How can a small helical protein grip a site that mixes nonpolar patches with polar and positively charged groups? Covering nonpolar surface is usually favorable, but a polar group that loses its water needs a new partner. The bacterial arsenical resistance operon repressor poses this problem across a surface of helices, strands and loops.

Target sequence: MATTRALSGTSQTQQGEAFDDCGPDLPPMLVPRAEELAAVAKALSDPVRLRIFHHIAANSCSSVCACHLPEMFGVSQPTLSHHLKKLLEAGLIDKEMRGRWAHFTLRAEGLDTFREFLADLPL

Starting 68-residue minibinder: SSPRERVRYYYFFGGPETPEEFAEAAREMMGSSEEAAEVAEEMLRKEGPDMDEEERAMVEEALRILRA

Folding the sequences together gives this model.
């Protein structure tokens, strides 16, 4: 029956709890973590800036000189400078001055929080 | 790269903090105040539309220093 069915009785409530692989709702992500993750996502949200970041990351065995980057990515020097500043401010790359020449490298720790976030998703 | 290209590189990527710092570096790289001033004028003409107000103001002040 029914009952059982209502019971589904036989405690499907119990079995429902067992079959309900979704336990109670998890709480939302805390605001500070969301702000940190969003800052990284925002820094990489521009396709040209993402390509610049990837180029620096892919070539970080040595530092990357900005000298040819404007032509390579089809942007002006001020525009490239603004992209690099956003990557620096997000902690994704480092700049080292050698005399008057800027060298850029990947800051590997900058993606740690985002990598952990992606790895923890229940996919 | 030419001295002119190095002056522009230094401004946009080396990050001088004051007009005096930029003017001195430009004079040193170009070898004269007059040639450094010519580069600063070219930067305002060519890159100025893509600079923000603070970036333009620093180059304009450096230009004044170089011509003083």

Every structure and every effect on binding described here comes from calculation, not experiment. Each variant is built on the best design so far, called the parent, and compared with it.

What happens when the binder changes S to M at position 1, its N terminus, and M to Q at position 29, in helix 2?

Prediction: The pair is expected to reduce affinity. In the parent, S1 grazes the target's W101 and M29 rests against its R100. Glutamine may be a poorer partner for arginine's hydrocarbon stem, but the variant has no reliable pose, and the two effects cannot be separated.

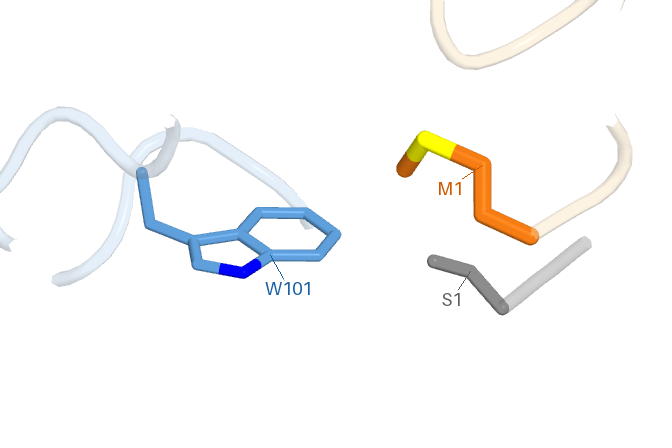
S to M at position 1 beside target W101, with the old side chain gray, the new one orange and target residues blue. Throughout, dashed lines are the polar contacts of just the one model drawn; the text counts only contacts that most of the models share.

What about S to L at position 1 together with F to T at position 13, in helix 1?

Prediction: This variant is far less likely to bind, by the model. The parent's F13 nestles among target A66, Q77, L80, S81 and L84. Threonine is probably too small and polar to fill that space, although the variant cannot be placed confidently and position 1 changes too.

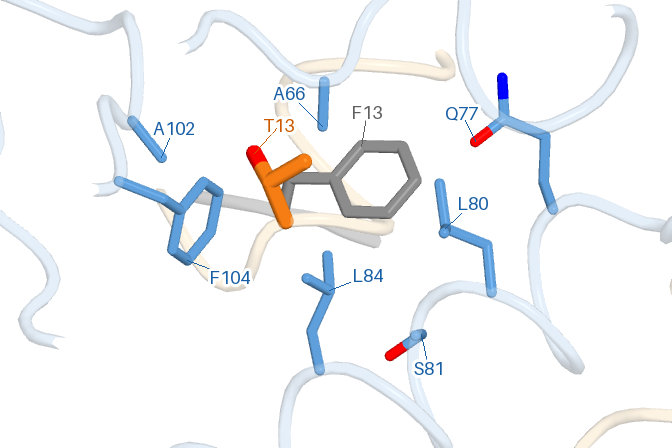
F to T at position 13, with target A66, Q77, L80, S81 and L84.

How does E to Y at position 28, in helix 2, fare?

Prediction: The calculation disfavors it. The binder's E28 forms a salt bridge with target R100, whereas tyrosine only brushes that arginine. Losing the charge pair is the likely cost.

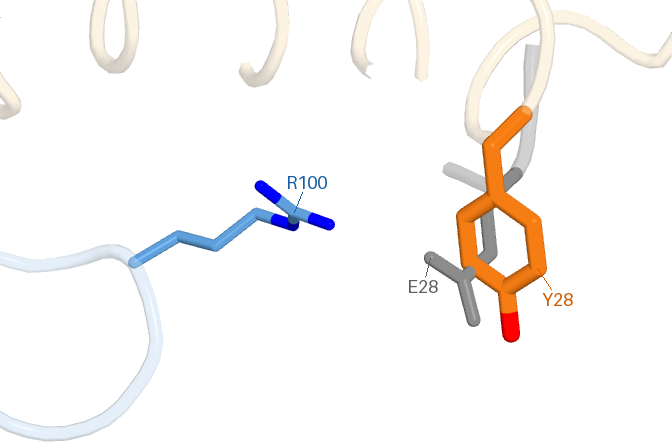
E to Y at position 28, with target R100.

What is the effect of A to S at position 25, also in helix 2?

Prediction: Lower affinity is expected. The binder's alanine makes glancing contact with target R100, and serine keeps no lasting contact. Serine's weaker preference for helices may also contribute.

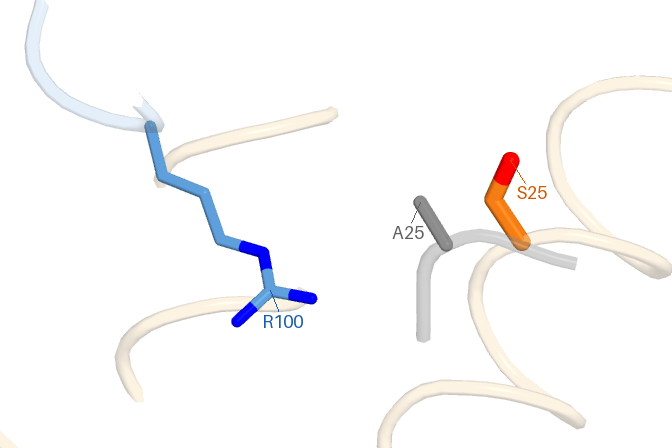
A to S at position 25, with target R100.

What follows from R to E at position 6, in helix 1, plus E to K at position 17, in a loop?

Prediction: The calculation strongly disfavors the pair. The parent's R6 lies against target W101, while E17 has no stable contact with the target. Both substitutions reverse a charge, and without a dependable model of the complex the loss cannot be traced to either.

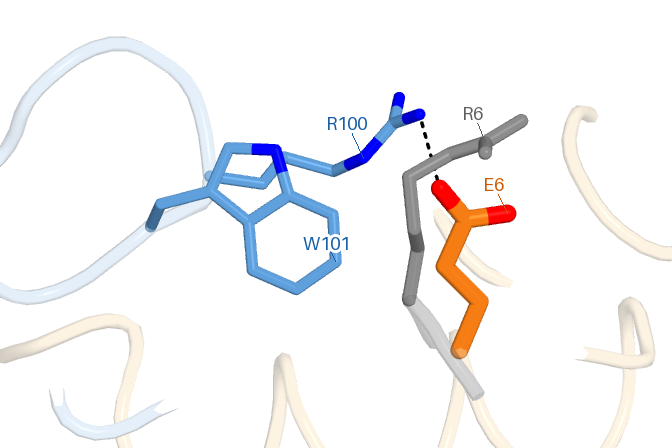
R to E at position 6, with target R100 and W101.

How does helix 1 respond to Y to N at position 10 and F to W at position 13?

Prediction: Affinity is expected to fall sharply. In the parent, Y10 leans on target R100 and F13 occupies the patch around target L80. Asparagine offers less packing surface and tryptophan may be too bulky, but no trustworthy pose is available to check either idea.

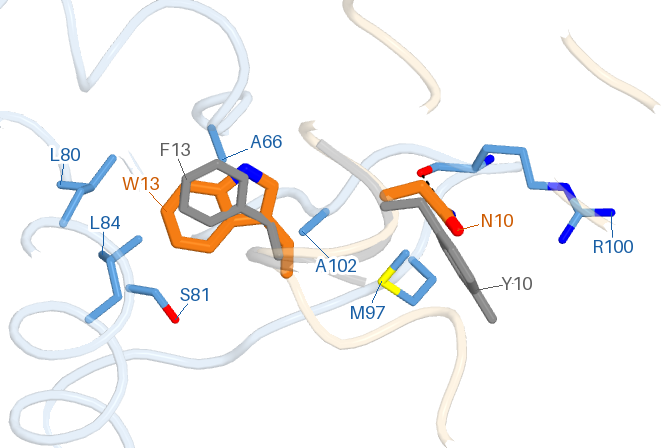
Y to N at position 10 and F to W at position 13, with target A66, L80, L84 and R100.

What does E to F at position 47, in helix 3, do?

Prediction: Expected affinity is essentially unchanged, and the starting design remains the parent. Both side chains sit against target P78, so an aromatic ring apparently adds little here.

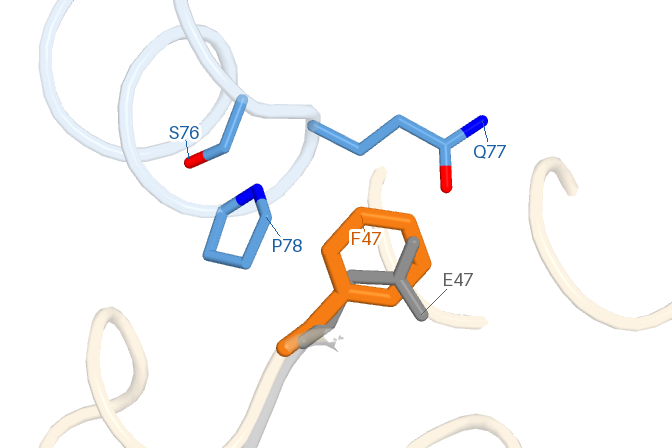
E to F at position 47, with target S76, Q77 and P78.

What about Y to H at position 9, in helix 1, combined with E to D at position 47?

Prediction: The pair is expected to enhance affinity, and this variant becomes the parent. Like tyrosine, H9 fits against target A66, C67 and W101 and hydrogen bonds to the backbone of A102. The binder's D47 keeps the contact with target P78. Smaller side chains may fit more comfortably, but the unchanged contacts do not explain the gain or show which substitution supplies it.

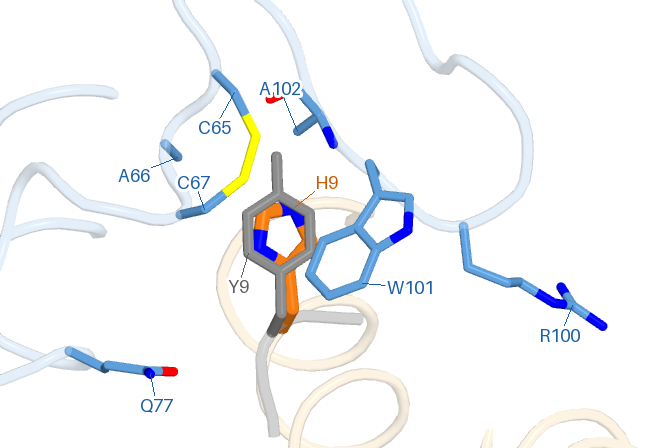
Y to H at position 9, with target A66, C67, W101 and A102.

What comes of F to N at position 13 alongside E to A at position 28?

Prediction: Binding becomes much less likely, by the model. The binder's N13 retains a backbone hydrogen bond to target K95 and touches A102, but gives up phenylalanine's contacts with A66, Q77, L80, S81 and L84. Alanine at position 28 loses the salt bridge to target R100. Elsewhere, binder D50 and M51 lose their packing against target S76 and P78, respectively. Both substitutions plausibly contribute.

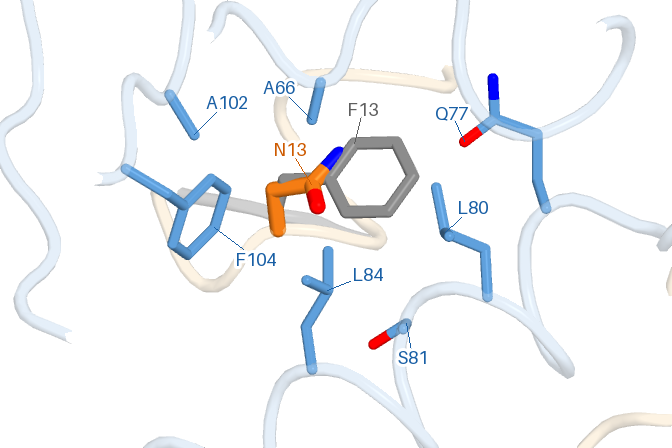
F to N at position 13, with target A66, L80, L84 and A102.

How does D to H at position 50, in helix 3, compare with the parent?

Prediction: It is expected to reduce affinity. Histidine still touches target S76 and P78 but lacks aspartate's hydrogen bond to S76. A salt bridge appears between binder E55 and target K85, apparently without making up the difference.

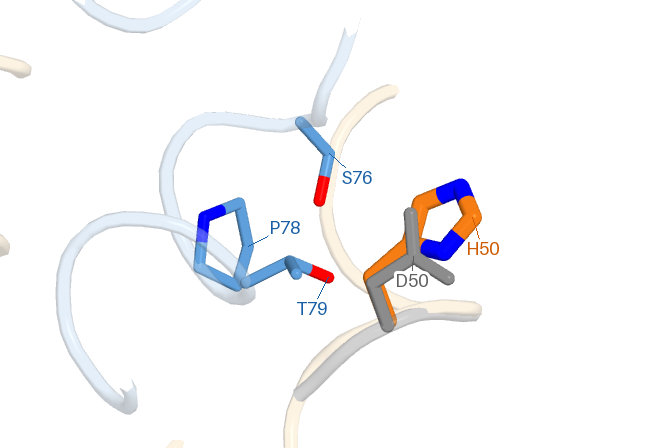
D to H at position 50, with target S76, P78 and T79.

What happens with E to L at position 55, in helix 4?

Prediction: The model makes this variant less likely to bind. Glutamate lies against target H82 and hydrogen bonds to it, while leucine finds no steady partner. Binder R8 gains a hydrogen bond to target Q77, but the lost interaction seems to matter more.

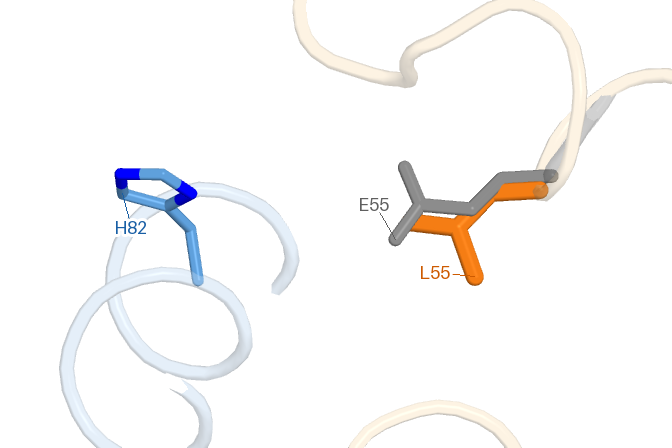
E to L at position 55, with target H82.

And D to P at position 50?

Prediction: It is heavily disfavored by the calculation. Proline cannot reproduce aspartate's side-chain hydrogen bonding, and the parent's D50 bonds to target S76. The ring may also distort the end of helix 3, which could explain a larger loss than with histidine, though the bound arrangement is uncertain.

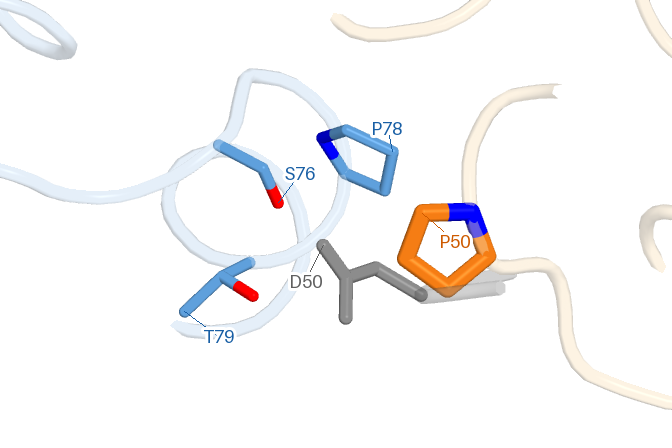
D to P at position 50, with target S76, P78 and T79.

What does R to E at position 6 do on its own?

Prediction: The calculation favors it, and it is carried into the new parent. Glutamate keeps the contact with target W101 and also settles against R100. A negative charge probably suits that arginine better than a positive one, although no salt bridge is modelled. The earlier loss involving this substitution may therefore reflect E to K at position 17, or the different parent.

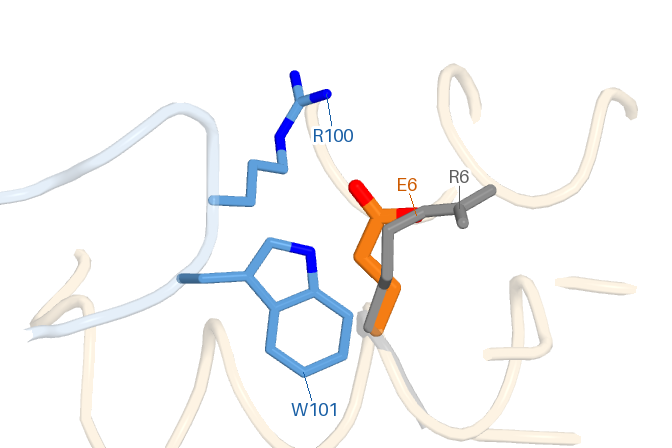
R to E at position 6, with target R100 and W101.

How do R to D at position 8, in helix 1, and M to Q at position 29 fare together?

Prediction: A large drop in affinity is expected. The parent's R8 hydrogen bonds to target Q77, which the shorter aspartate hardly reaches. Glutamine only skims target R100, where methionine fits closely. Both variants containing Q29 are disfavored, which hints at a preference for methionine, but neither isolates it.

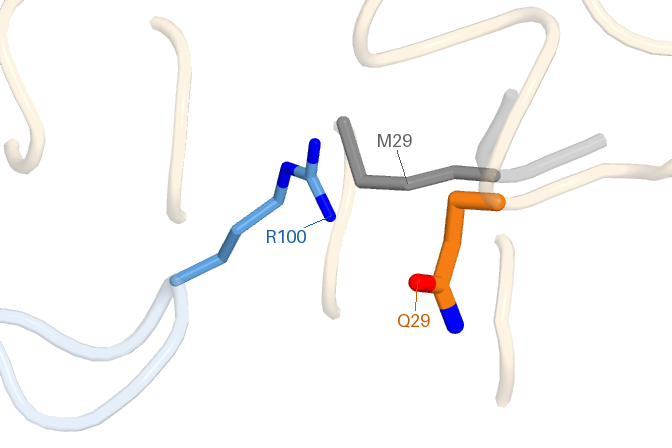
M to Q at position 29, with target R100.

What results from H to E at position 9 and Y to D at position 10?

Prediction: By the model, this variant is far less likely to bind. It removes the ring that lies against target A66, C67 and W101 and the one beside R100. No convincing pose emerges, but carboxylates are costly to bury and probably cannot replace that packing, even near an arginine.

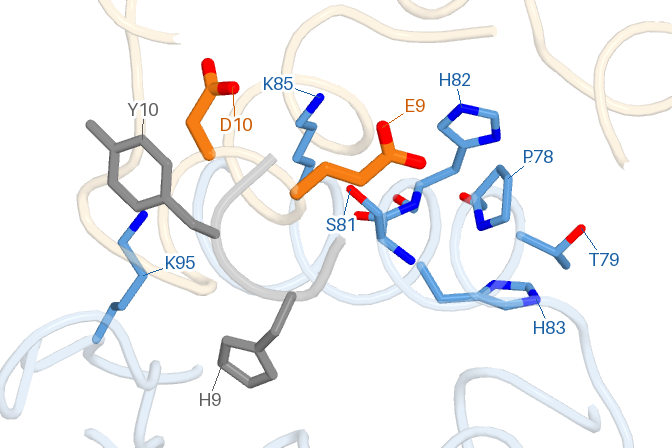
H to E at position 9 and Y to D at position 10, overlaid on the parent's pose, with target P78, S81, H82, K85 and K95.

What about F to V at position 12, in helix 1, with E to I at position 55?

Prediction: The pair is expected to reduce affinity greatly. The parent's F12 covers target Q77 and P78, with its backbone bonded to S81. Its E55 hydrogen bonds to target H82 and, in this parent, pairs with K85. Valine has less reach and isoleucine cannot make those polar interactions, so both may hurt, though the model cannot settle on a pose.

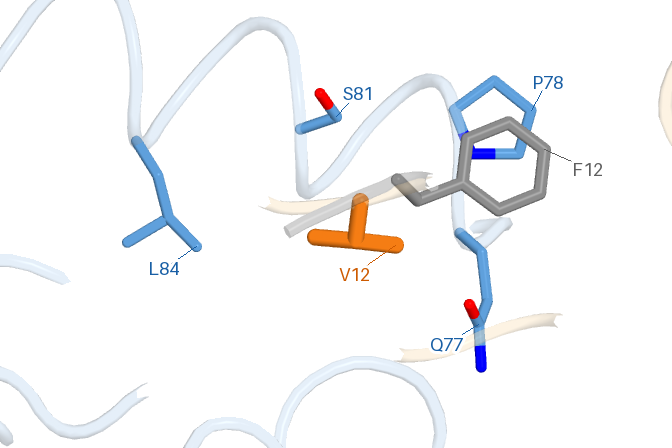
F to V at position 12, with target Q77, P78, S81 and L84.

What is the effect of A to L at position 40, in helix 3, and D to T at position 52, in the following loop?

Prediction: Enhanced affinity is expected, and both substitutions are kept. Neither residue at position 40 holds a contact with the target, and position 52 only grazes target H82 before and after. Binder E5 gains a hydrogen bond to target Q77. A subtle shift in the binder is possible, but contacts at the substituted positions do not explain the result.

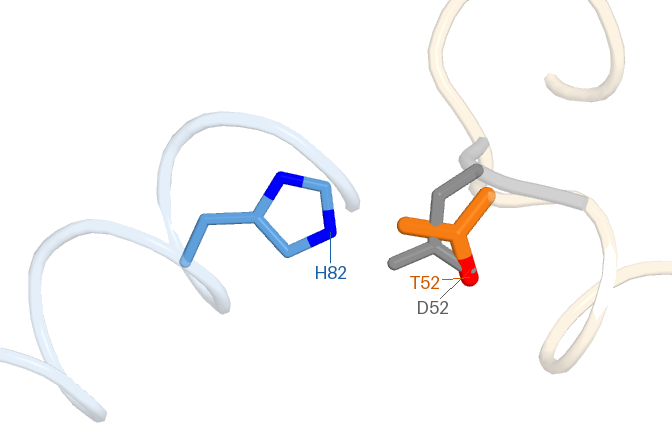
D to T at position 52, with target H82.

This variant is the best overall, and the calculation strongly favors it over the start, with a confidently modelled interface. It carries R to E at position 6, Y to H at position 9, A to L at position 40, E to D at position 47 and D to T at position 52.

Final sequence: SSPREEVRHYYFFGGPETPEEFAEAAREMMGSSEEAAEVLEEMLRKDGPDMTEEERAMVEEALRILRA

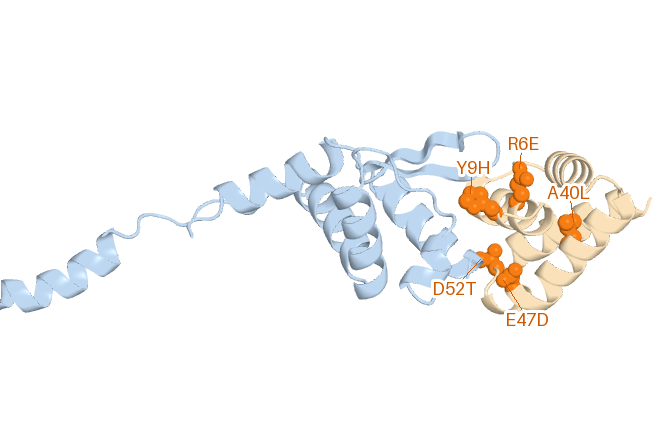
The final complex, with the target pale blue, the binder pale orange and side chains that differ from the start as orange spheres.

The predictions favor a binder whose first helix presents rings to this target. F13 fills the patch around target A66, L80 and L84, F12 covers target Q77 and P78, and H9 lies beside target W101 while bonding to the A102 backbone. Around target R100, they favor packing from binder Y10 and M29, alanine at position 25, and acidic side chains at positions 6 and 28. Hydrogen bonds complete the modelled interface: binder D50 with target S76, E55 with target H82, and E5 and R8 with target Q77. Binder D47 and M51 rest against target P78, with position 47 appearing tolerant of different side chains.

The predictions argue against giving up the polar interactions at positions 28, 50 and 55, and especially against proline at position 50. They also disfavor every variant that replaces Y10, F12 or F13, although each of those carries a second substitution. Negative charge near target R100 appears most useful when the binder's rings stay in place.